A nanobody against a Veillonella nucleotidyltransferase domain protein

The starting design is a nanobody that meets its target, a nucleotidyltransferase domain protein from an unclassified Veillonella, through CDR2 and CDR3. Every structure and every effect on binding described here comes from computation, not experiment.

Target sequence: MKTLDEIRNLIAPVLELYHVKSAYLFGSYARGEATETSDVDLFVVFDNDSISLFEVGGLLETLKEVLQMDVDLLTDGNKLTKRFQENLYRDMIHIYGDIYGEQRYIS

Starting nanobody: QVQLVESGGGLVQPGGSLRLSCAASGFISSLSTMAWFRQAPGKEREGVSWLYLRVDLATYVDSVKDRFTISRHNANNTVYLQMNMLKPEDTAIYYCAAQRRGTYGLGPRNFQYWGQGTQVTVSS

Predicted structure:
């Protein structure tokens, strides 16, 4: 199991390469409940609206490789139910990029 | 109720160090995030550093990254800001702030509890 600082440091170069504006951790790692088998749950916001599914898939596979862990990747292009959005926003913590980037999606 | 009291400000030369303290009292178990904000003369209050209390994870604005360290000591309910390699542009009133559980966002309007501030002056 990796610490949150280790996760942050490993993923930062990958997020920069894929032009991620900001990223947030959610799920068990954000709640302090992670175990050795827990996925890393990431919500990412991109700099632009035209990122392709191929690029998102590349980001996901690169994150899995760098972390050597399973990764669940959620993007600002995903359609989410209101209940899921509320749960996401309740738990998520900032780990990369624009400190105030979340305001577009949670305020 | 939560009450926050800052201390540790002062006058220091460029390149020097200071450690700010924020003592919290009251219903502190209701808090999710503690933070340091600062306000320079003629400028708006800005975030400096945040500590997510549940997971003990720190976040910093780029201008202070690698120079400032936020930490806490649970036994006395105190959050610290260690400020190293201080520059004249770090001169400001520094405020401790806290956010209730269930609140999200790192801007000042998302923080419910505020200290009175402590002055930091970096001058030769």
């Amino acid at each position: 199991m990796k610490t949150l600082d280790e996760i942050r440091n490993l993923i930062a170069p990958v997020l920069e390469l894929y032009h991620v504006k900001s990223a947030y951790l959610f799920g068990s790692y954000a709640r302090g409940e992670a175990t050795e088998t827990s996925d890393v749950d990431l919500f990412v916001v991109f700099d632009n609206d035209s990122i392709s599914l191929f690029e998102v898939g590349g980001l996901l596979e690169t994150l899995k490789e760098v972390l050597q862990m399973d990764v669940d990747l959620l993007t600002d292009g995903n359609k989410l139910t209101k209940r899921f959005q509320e749960n996401l926003y309740r738990d998520m913590i900032h780990i990369y990029g624009d400190i105030y980037g979340e305001q577009r999606y949670i305020s | 109720q939560v009450q926050l009291v800052e201390s540790g400000g002062g006058l220091v030369q460029p390149g020097g160090s200071l450690r700010l303290s924020c003592a919290a009292s009251g219903f502190i178990s209701s808090l999710s995030t503690m933070a340091w904000f600062r306000q320079a003369p003629g400028k708006e209050r800005e975030g400096v550093s945040w500590l997510y209390l549940r997971v003990d994870l720190a976040t910093y604005v780029d201008s202070v990254k690698d120079r400032f360290t936020i930490s806490r000591h649970n036994a006395n309910n105190t959050v610290y800001l260690q400020m190293n390699m201080l520059k004249p542009e770090d001169t400001a009133i520094y405020y401790c702030a806290a956010q209730r559980r269930g609140t999200y966002g790192l801007g000042p309007r998302n923080f419910q509890y505020w200290g009175q501030g402590t002055q930091v002056t970096v001058s030769s």

Residues are numbered sequentially along each chain, not by an antibody scheme, and mutations always refer to the nanobody.

CDR2 supplies most of the initial contacts. W50 lies against the target's loop residues I99 and Y100, while Y52 rests on the target's I93 and hydrogen bonds to the backbone of H94 in the same strand. V55 and L57 cover the target's helical L4, with L57 also reaching R8 and I93. The backbone of A58 hydrogen bonds to that same R8, and R54 leans on the target's R31. From CDR3, Y104 touches the target's Y89 and I106, and L106 touches its I99.

Round 1. L106H, in CDR3, sends computed binding sharply down. The leucine makes a hydrophobic contact with the target's I99, and with histidine in its place the nanobody cannot be positioned reliably. Losing that contact may be costly with the loop as it stands, though there is no dependable structure to check. The starting design remains the current lead.

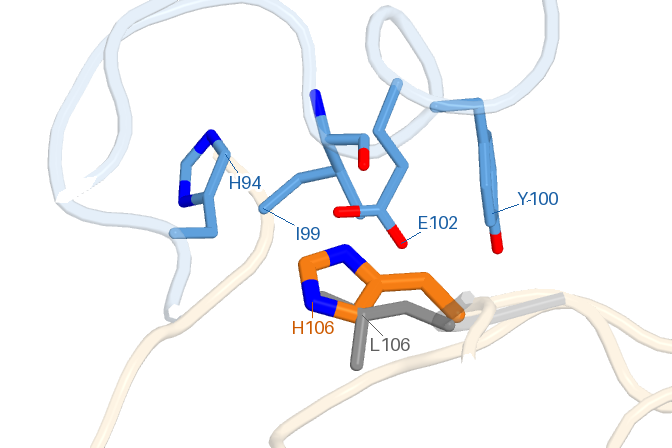
L106H overlaid on the earlier pose near target H94, I99, Y100 and E102, with the old side chain gray, the new one orange and target residues blue. These views use one predicted model apiece and draw its polar contacts as dashes; the description keeps to bonds found in a majority of the models.

Round 2. R101E brings a predicted gain and becomes the current lead. Neither arginine nor glutamate at this CDR3 position holds a consistent contact with the target. The charge reversal could act through loop conformation or longer-range electrostatics, but the contacts at this position do not explain it.

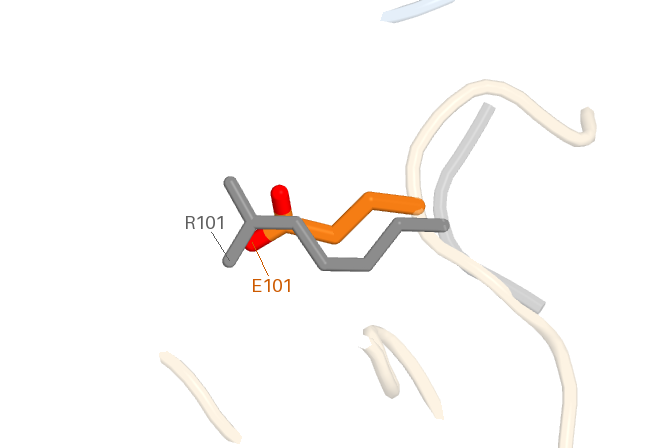
R101E, with no target residue near enough to be drawn.

Round 3. Y52F, L57I and L106F together are expected to hurt badly. In the current lead, these positions hold the target's I93 and H94, its L4 and R8, and its I99, respectively. All the replacements are hydrophobic, but they remove a hydroxyl, move a branch point and add a ring. No credible complex emerges, and the blame cannot be divided among them.

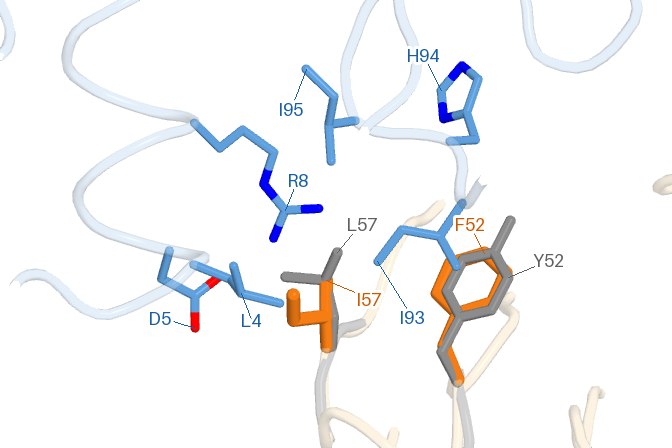
L57I and Y52F overlaid on the earlier pose, with target L4, R8, I93 and H94.

Round 4. Combining Y52F, Y104M and G105Y produces a large predicted loss. In the current lead, Y104 sits against the target's Y89, M92 and E102 and hydrogen bonds to E102, while G105 has no lasting contact. The variant gives up the hydroxyls at both 52 and 104, and its placement is uncertain. Y52F is the mutation it shares with the previous round.

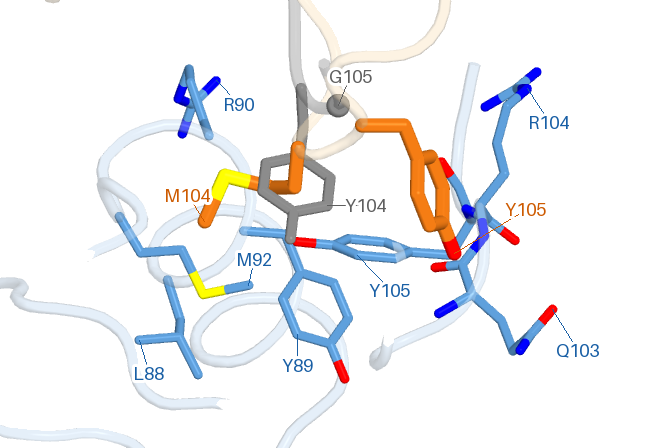
Y104M and G105Y overlaid on the earlier pose, with target L88, Y89, R90 and M92.

Round 5. With Y52F alone, computed binding again falls steeply. Phenylalanine keeps the ring that meets the target's I93 but lacks the hydroxyl for a hydrogen bond to the H94 backbone, and no trustworthy pose is found. The current lead therefore seems to depend on that bond. This mutation could account for both preceding losses, so they say little about its companions.

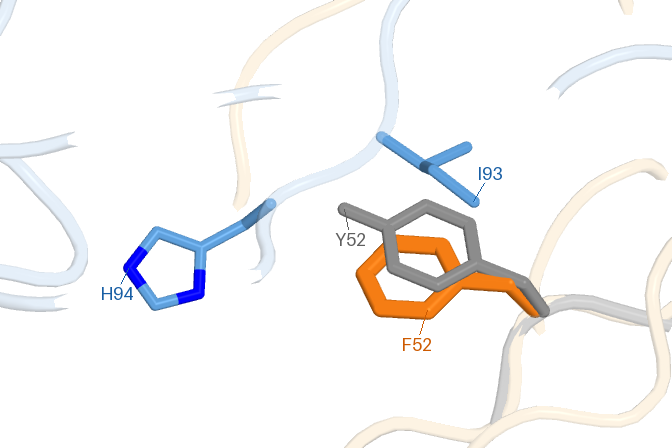
Y52F overlaid on the earlier pose, beside target I93 and H94.

Round 6. N110Y leaves computed binding essentially unchanged. The CDR3 asparagine has no regular partner, whereas the longer tyrosine reaches the target's Q103. An added contact evidently need not bring an added benefit, and the mutation is not carried forward.

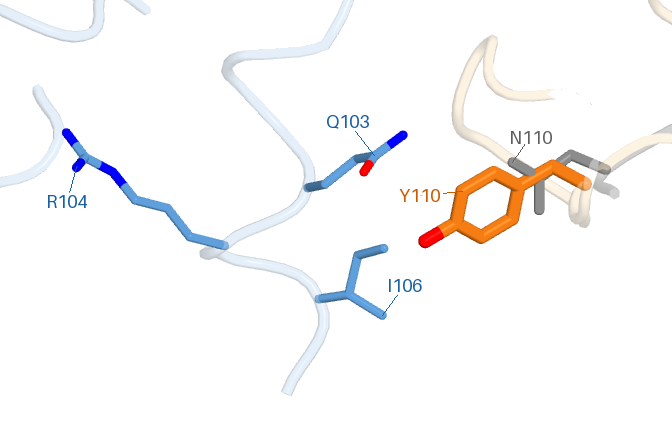
N110Y near target Q103, R104 and I106.

Round 7. Y104M, G105Y and L106H, three neighbors in CDR3, make computed binding go up, and all enter the current lead. The nanobody shifts on the target. M104 keeps the tyrosine's contacts with target Y89 and M92, gives up E102, and now lies against the strand residue Y24, to which its backbone hydrogen bonds. Y105 covers the target's G101 and E102, where glycine offered nothing. H106 still touches the target's I99, but adds backbone-to-backbone hydrogen bonds with I99 and Y100 and a side-chain bond to the I99 backbone.

CDR2 gains as well: R54 forms a salt bridge with the target's D91, and T59 hydrogen bonds to its R8 and touches its I99. The credit belongs to the set, and the contrast with round 1 suggests that histidine at 106 needs the right surroundings.

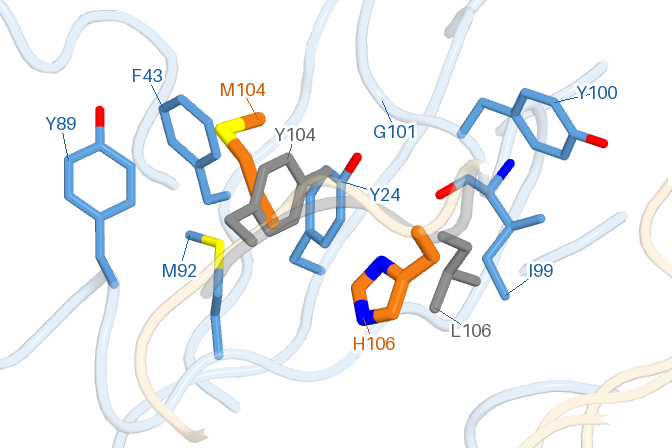
Y104M and L106H, with the old binder overlaid on the new pose, among target Y24, Y89, M92, I99 and Y100.

Round 8. Y52N is expected to hurt a great deal. The CDR2 tyrosine now rests on both I93 and H94 of the target and still hydrogen bonds to the H94 backbone. Asparagine can form hydrogen bonds too, but it is much shorter and has no ring to cover the strand, which may be why no convincing complex forms. Tyrosine stays.

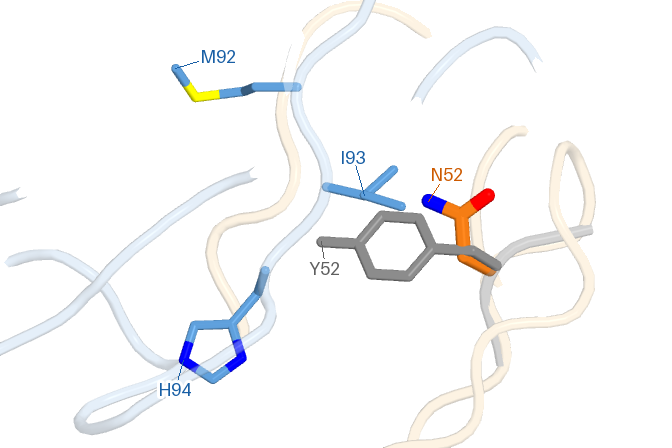
Y52N overlaid on the earlier pose, with target M92, I93 and H94.

Round 9. Restoring tyrosine with M104Y gives a large predicted loss. The ring lies along the target's Y89, R90 and D91, without methionine's contacts to Y24 and M92, and the pose moves. Gone too are the R54 salt bridge, the contact of Y52 with target H94, and a backbone hydrogen bond from framework G47 to target Y100. New contacts, including a T59 hydrogen bond to target H94, do not compensate. This isolates M104 as important in the current lead, probably because a slim, flexible side chain fits beside the target's Y24 where a rigid ring cannot.

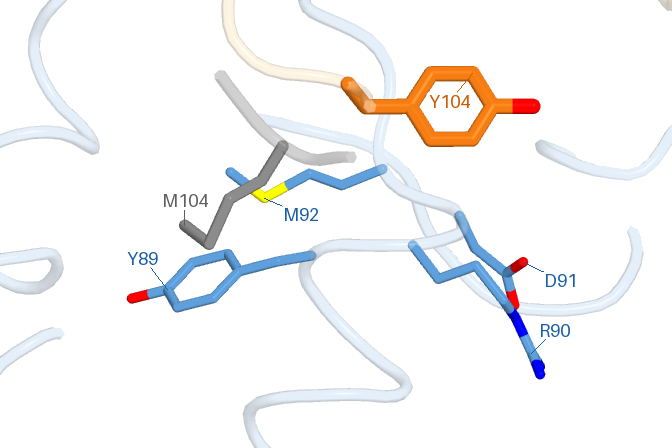
M104Y, with the old binder overlaid on the new pose, beside target Y89, R90, D91 and M92.

Round 10. After G102Q, computed binding drops a long way. This CDR3 glycine only grazes the target's Y89 and R90. Glutamine hydrogen bonds to the backbone of target D91 and M92, but the nanobody shifts, and despite some new contacts elsewhere it loses the R54 salt bridge, the T59 bond to target R8 and the Y52 contact with target H94. Glycine's small size seems to let CDR2 seat properly, and it is retained.

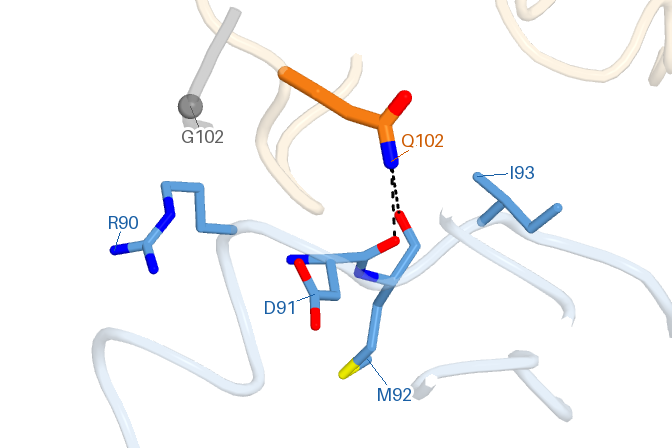
G102Q, with the old binder overlaid on the new pose, near target R90, D91, M92 and I93.

Round 11. M104Y, Y105G and H106N together lead to a severe predicted loss. They replace the residues that engage the target's Y24 and Y89 and its loop from I99 to E102, and the variant has no well-defined placement. Since M104Y is already damaging alone, the other two mutations cannot be judged here.

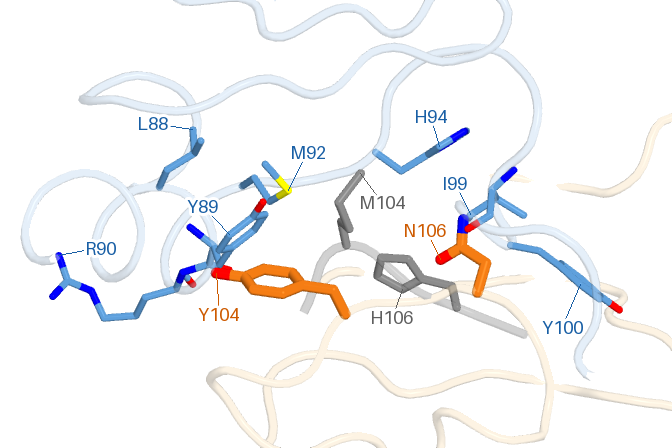
M104Y and H106N overlaid on the earlier pose, with target Y89, M92, I99 and Y100.

Round 12. Y52F, now made on the remodeled CDR3, is expected to help, and it joins the current lead. Phenylalanine keeps the contacts with the target's I93 and H94 while giving up the hydrogen bond to the H94 backbone. H106 also loses its side-chain bond to the target's I99 backbone. Those losses do not explain a gain. Still, the reversal from round 5 suggests that the anchors added in round 7 make the hydroxyl dispensable, while round 8 suggests that the ring remains necessary.

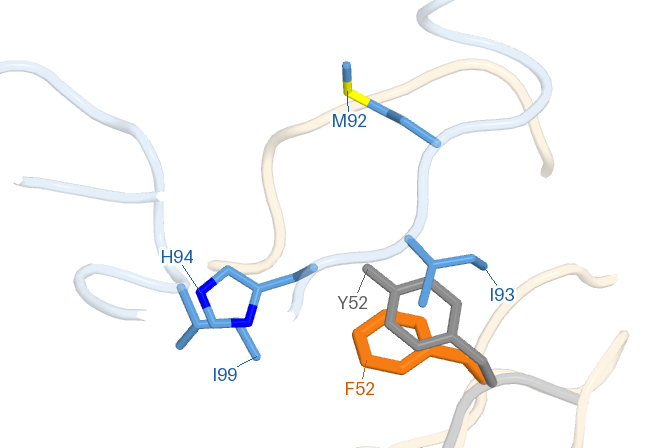
Y52F with target M92, I93, H94 and I99.

Round 13. Y105L takes computed binding far down. The CDR3 tyrosine lies over the target's G101, and the leucine variant finds no reliable pose. Glycine leaves its backbone exposed, and a flat ring plausibly covers that surface better than a branched aliphatic side chain does.

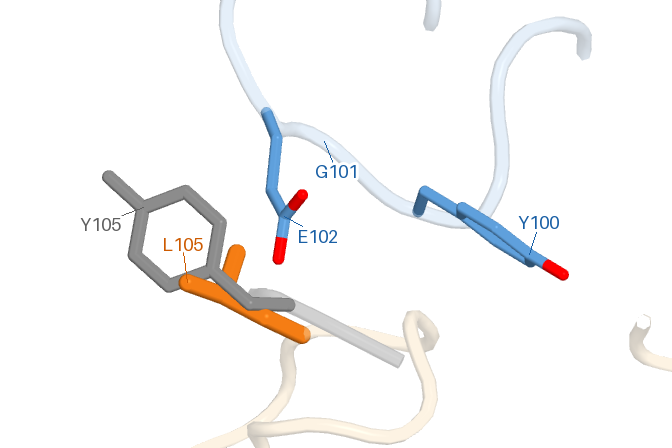
Y105L overlaid on the earlier pose, near target Y100, G101 and E102.

Round 14. A58Q makes no appreciable difference to predicted binding. This CDR2 residue hydrogen bonds to the target's R8 through its backbone, which glutamine does just as alanine does. A new hydrogen bond between N110 and the target's E102 brings no evident benefit, and alanine is kept.

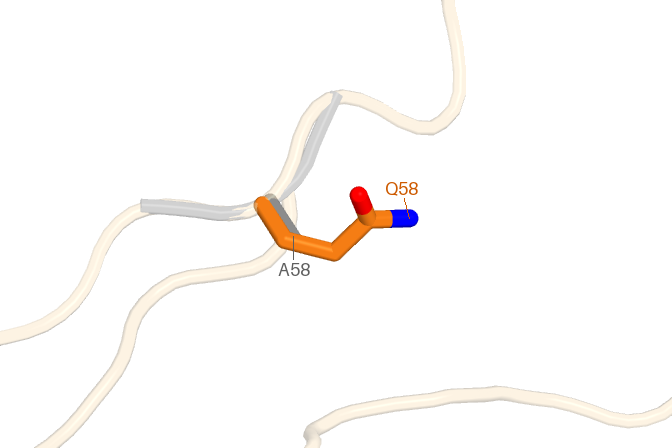
A58Q, with no target residue close enough to appear.

Round 15. Y105D comes with a predicted loss. Aspartate gives up the contact with the target's G101 and only brushes its I99 and Y100. It also places a negative charge near the target's E102, which may add to the cost. As with leucine, the likely problem is the missing ring, so tyrosine remains.

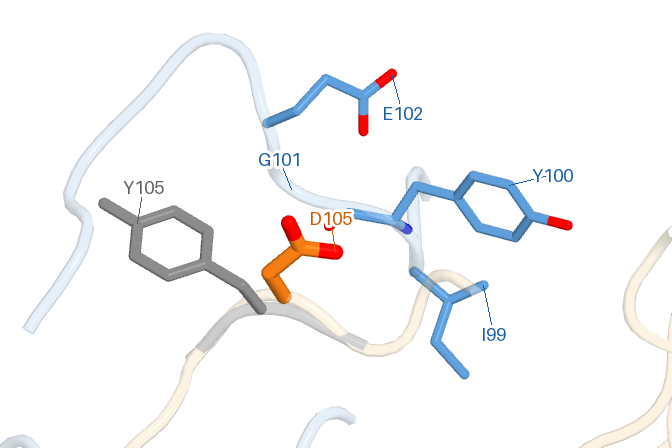
Y105D beside target I99, Y100, G101 and E102.

Round 16. With R54N, Y105H and G107S, computed binding goes down heavily. In the current lead, R54 touches the target's R31 and pairs with its D91, Y105 covers its G101, and G107 skims its I99 and Y100. Asparagine cannot form the salt bridge, histidine offers a smaller ring, and serine adds bulk close to the target. Any of these could matter, and the variant's pose is too uncertain to tell.

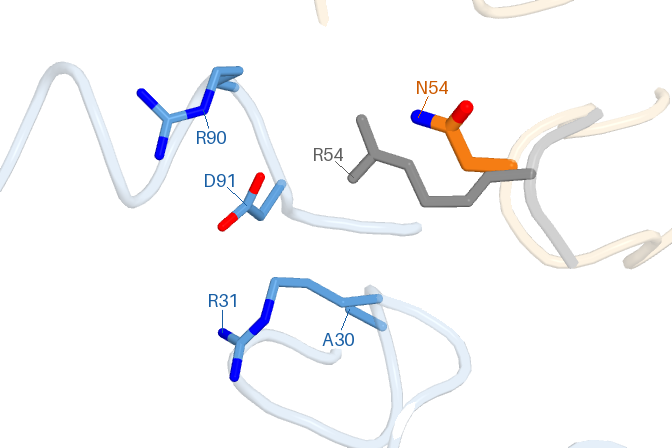
R54N overlaid on the earlier pose, with target A30, R31, R90 and D91.

Round 17. L57V, Y105G and H106P are expected to hurt considerably. Valine shortens the side chain that reaches the target's L4 and R8, and glycine removes the ring over its G101. Proline lacks an amide hydrogen, so it may disrupt the backbone pairing of position 106 with target I99 and Y100. No dependable complex results, and the individual costs remain unknown.

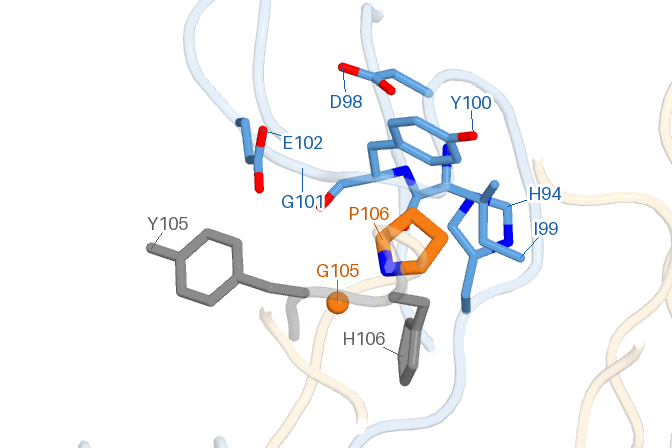
H106P and Y105G overlaid on the earlier pose, with target I99, Y100, G101 and E102.

The best design overall is the one from round 12, carrying Y52F, R101E, Y104M, G105Y and L106H. Its predicted binding is far better than that of the starting design, and its interface is modeled with confidence.

Final nanobody: QVQLVESGGGLVQPGGSLRLSCAASGFISSLSTMAWFRQAPGKEREGVSWLFLRVDLATYVDSVKDRFTISRHNANNTVYLQMNMLKPEDTAIYYCAAQREGTMYHGPRNFQYWGQGTQVTVSS

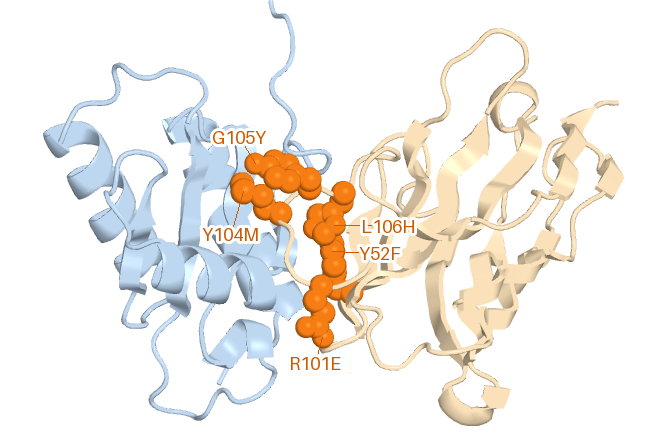
The final complex, with the target pale blue, the nanobody pale orange and the side chains that differ from the start as orange spheres.

For this target, the predictions favor a binder that holds the L4 and R8 helix, the stretch from Y89 to H94, and the loop from I99 to G101 together. In CDR2, that means an aromatic ring at 52 against the target's I93 and H94, with phenylalanine preferred only once CDR3 is remodeled. The best model also uses W50 against the target's I99 and Y100, hydrophobic V55 and L57 against its L4, a positive R54 for its D91, and hydrogen bonds from 58 and 59 to its R8. Of these, only 58 was varied alone, and it tolerates glutamine.

In CDR3, the predictions favor glutamate over arginine at 101, glycine at 102, a flexible methionine at 104 beside the target's Y24 and Y89, and tyrosine at 105 over its G101. Histidine at 106, whose backbone pairs with the target's I99 and Y100, is supported only in that setting. Within this arrangement, they argue against a small polar residue at 52, glutamine at 102, tyrosine at 104, and leucine or aspartate at 105. An extra hydrogen bond is unlikely to help if it moves the nanobody off its other anchors.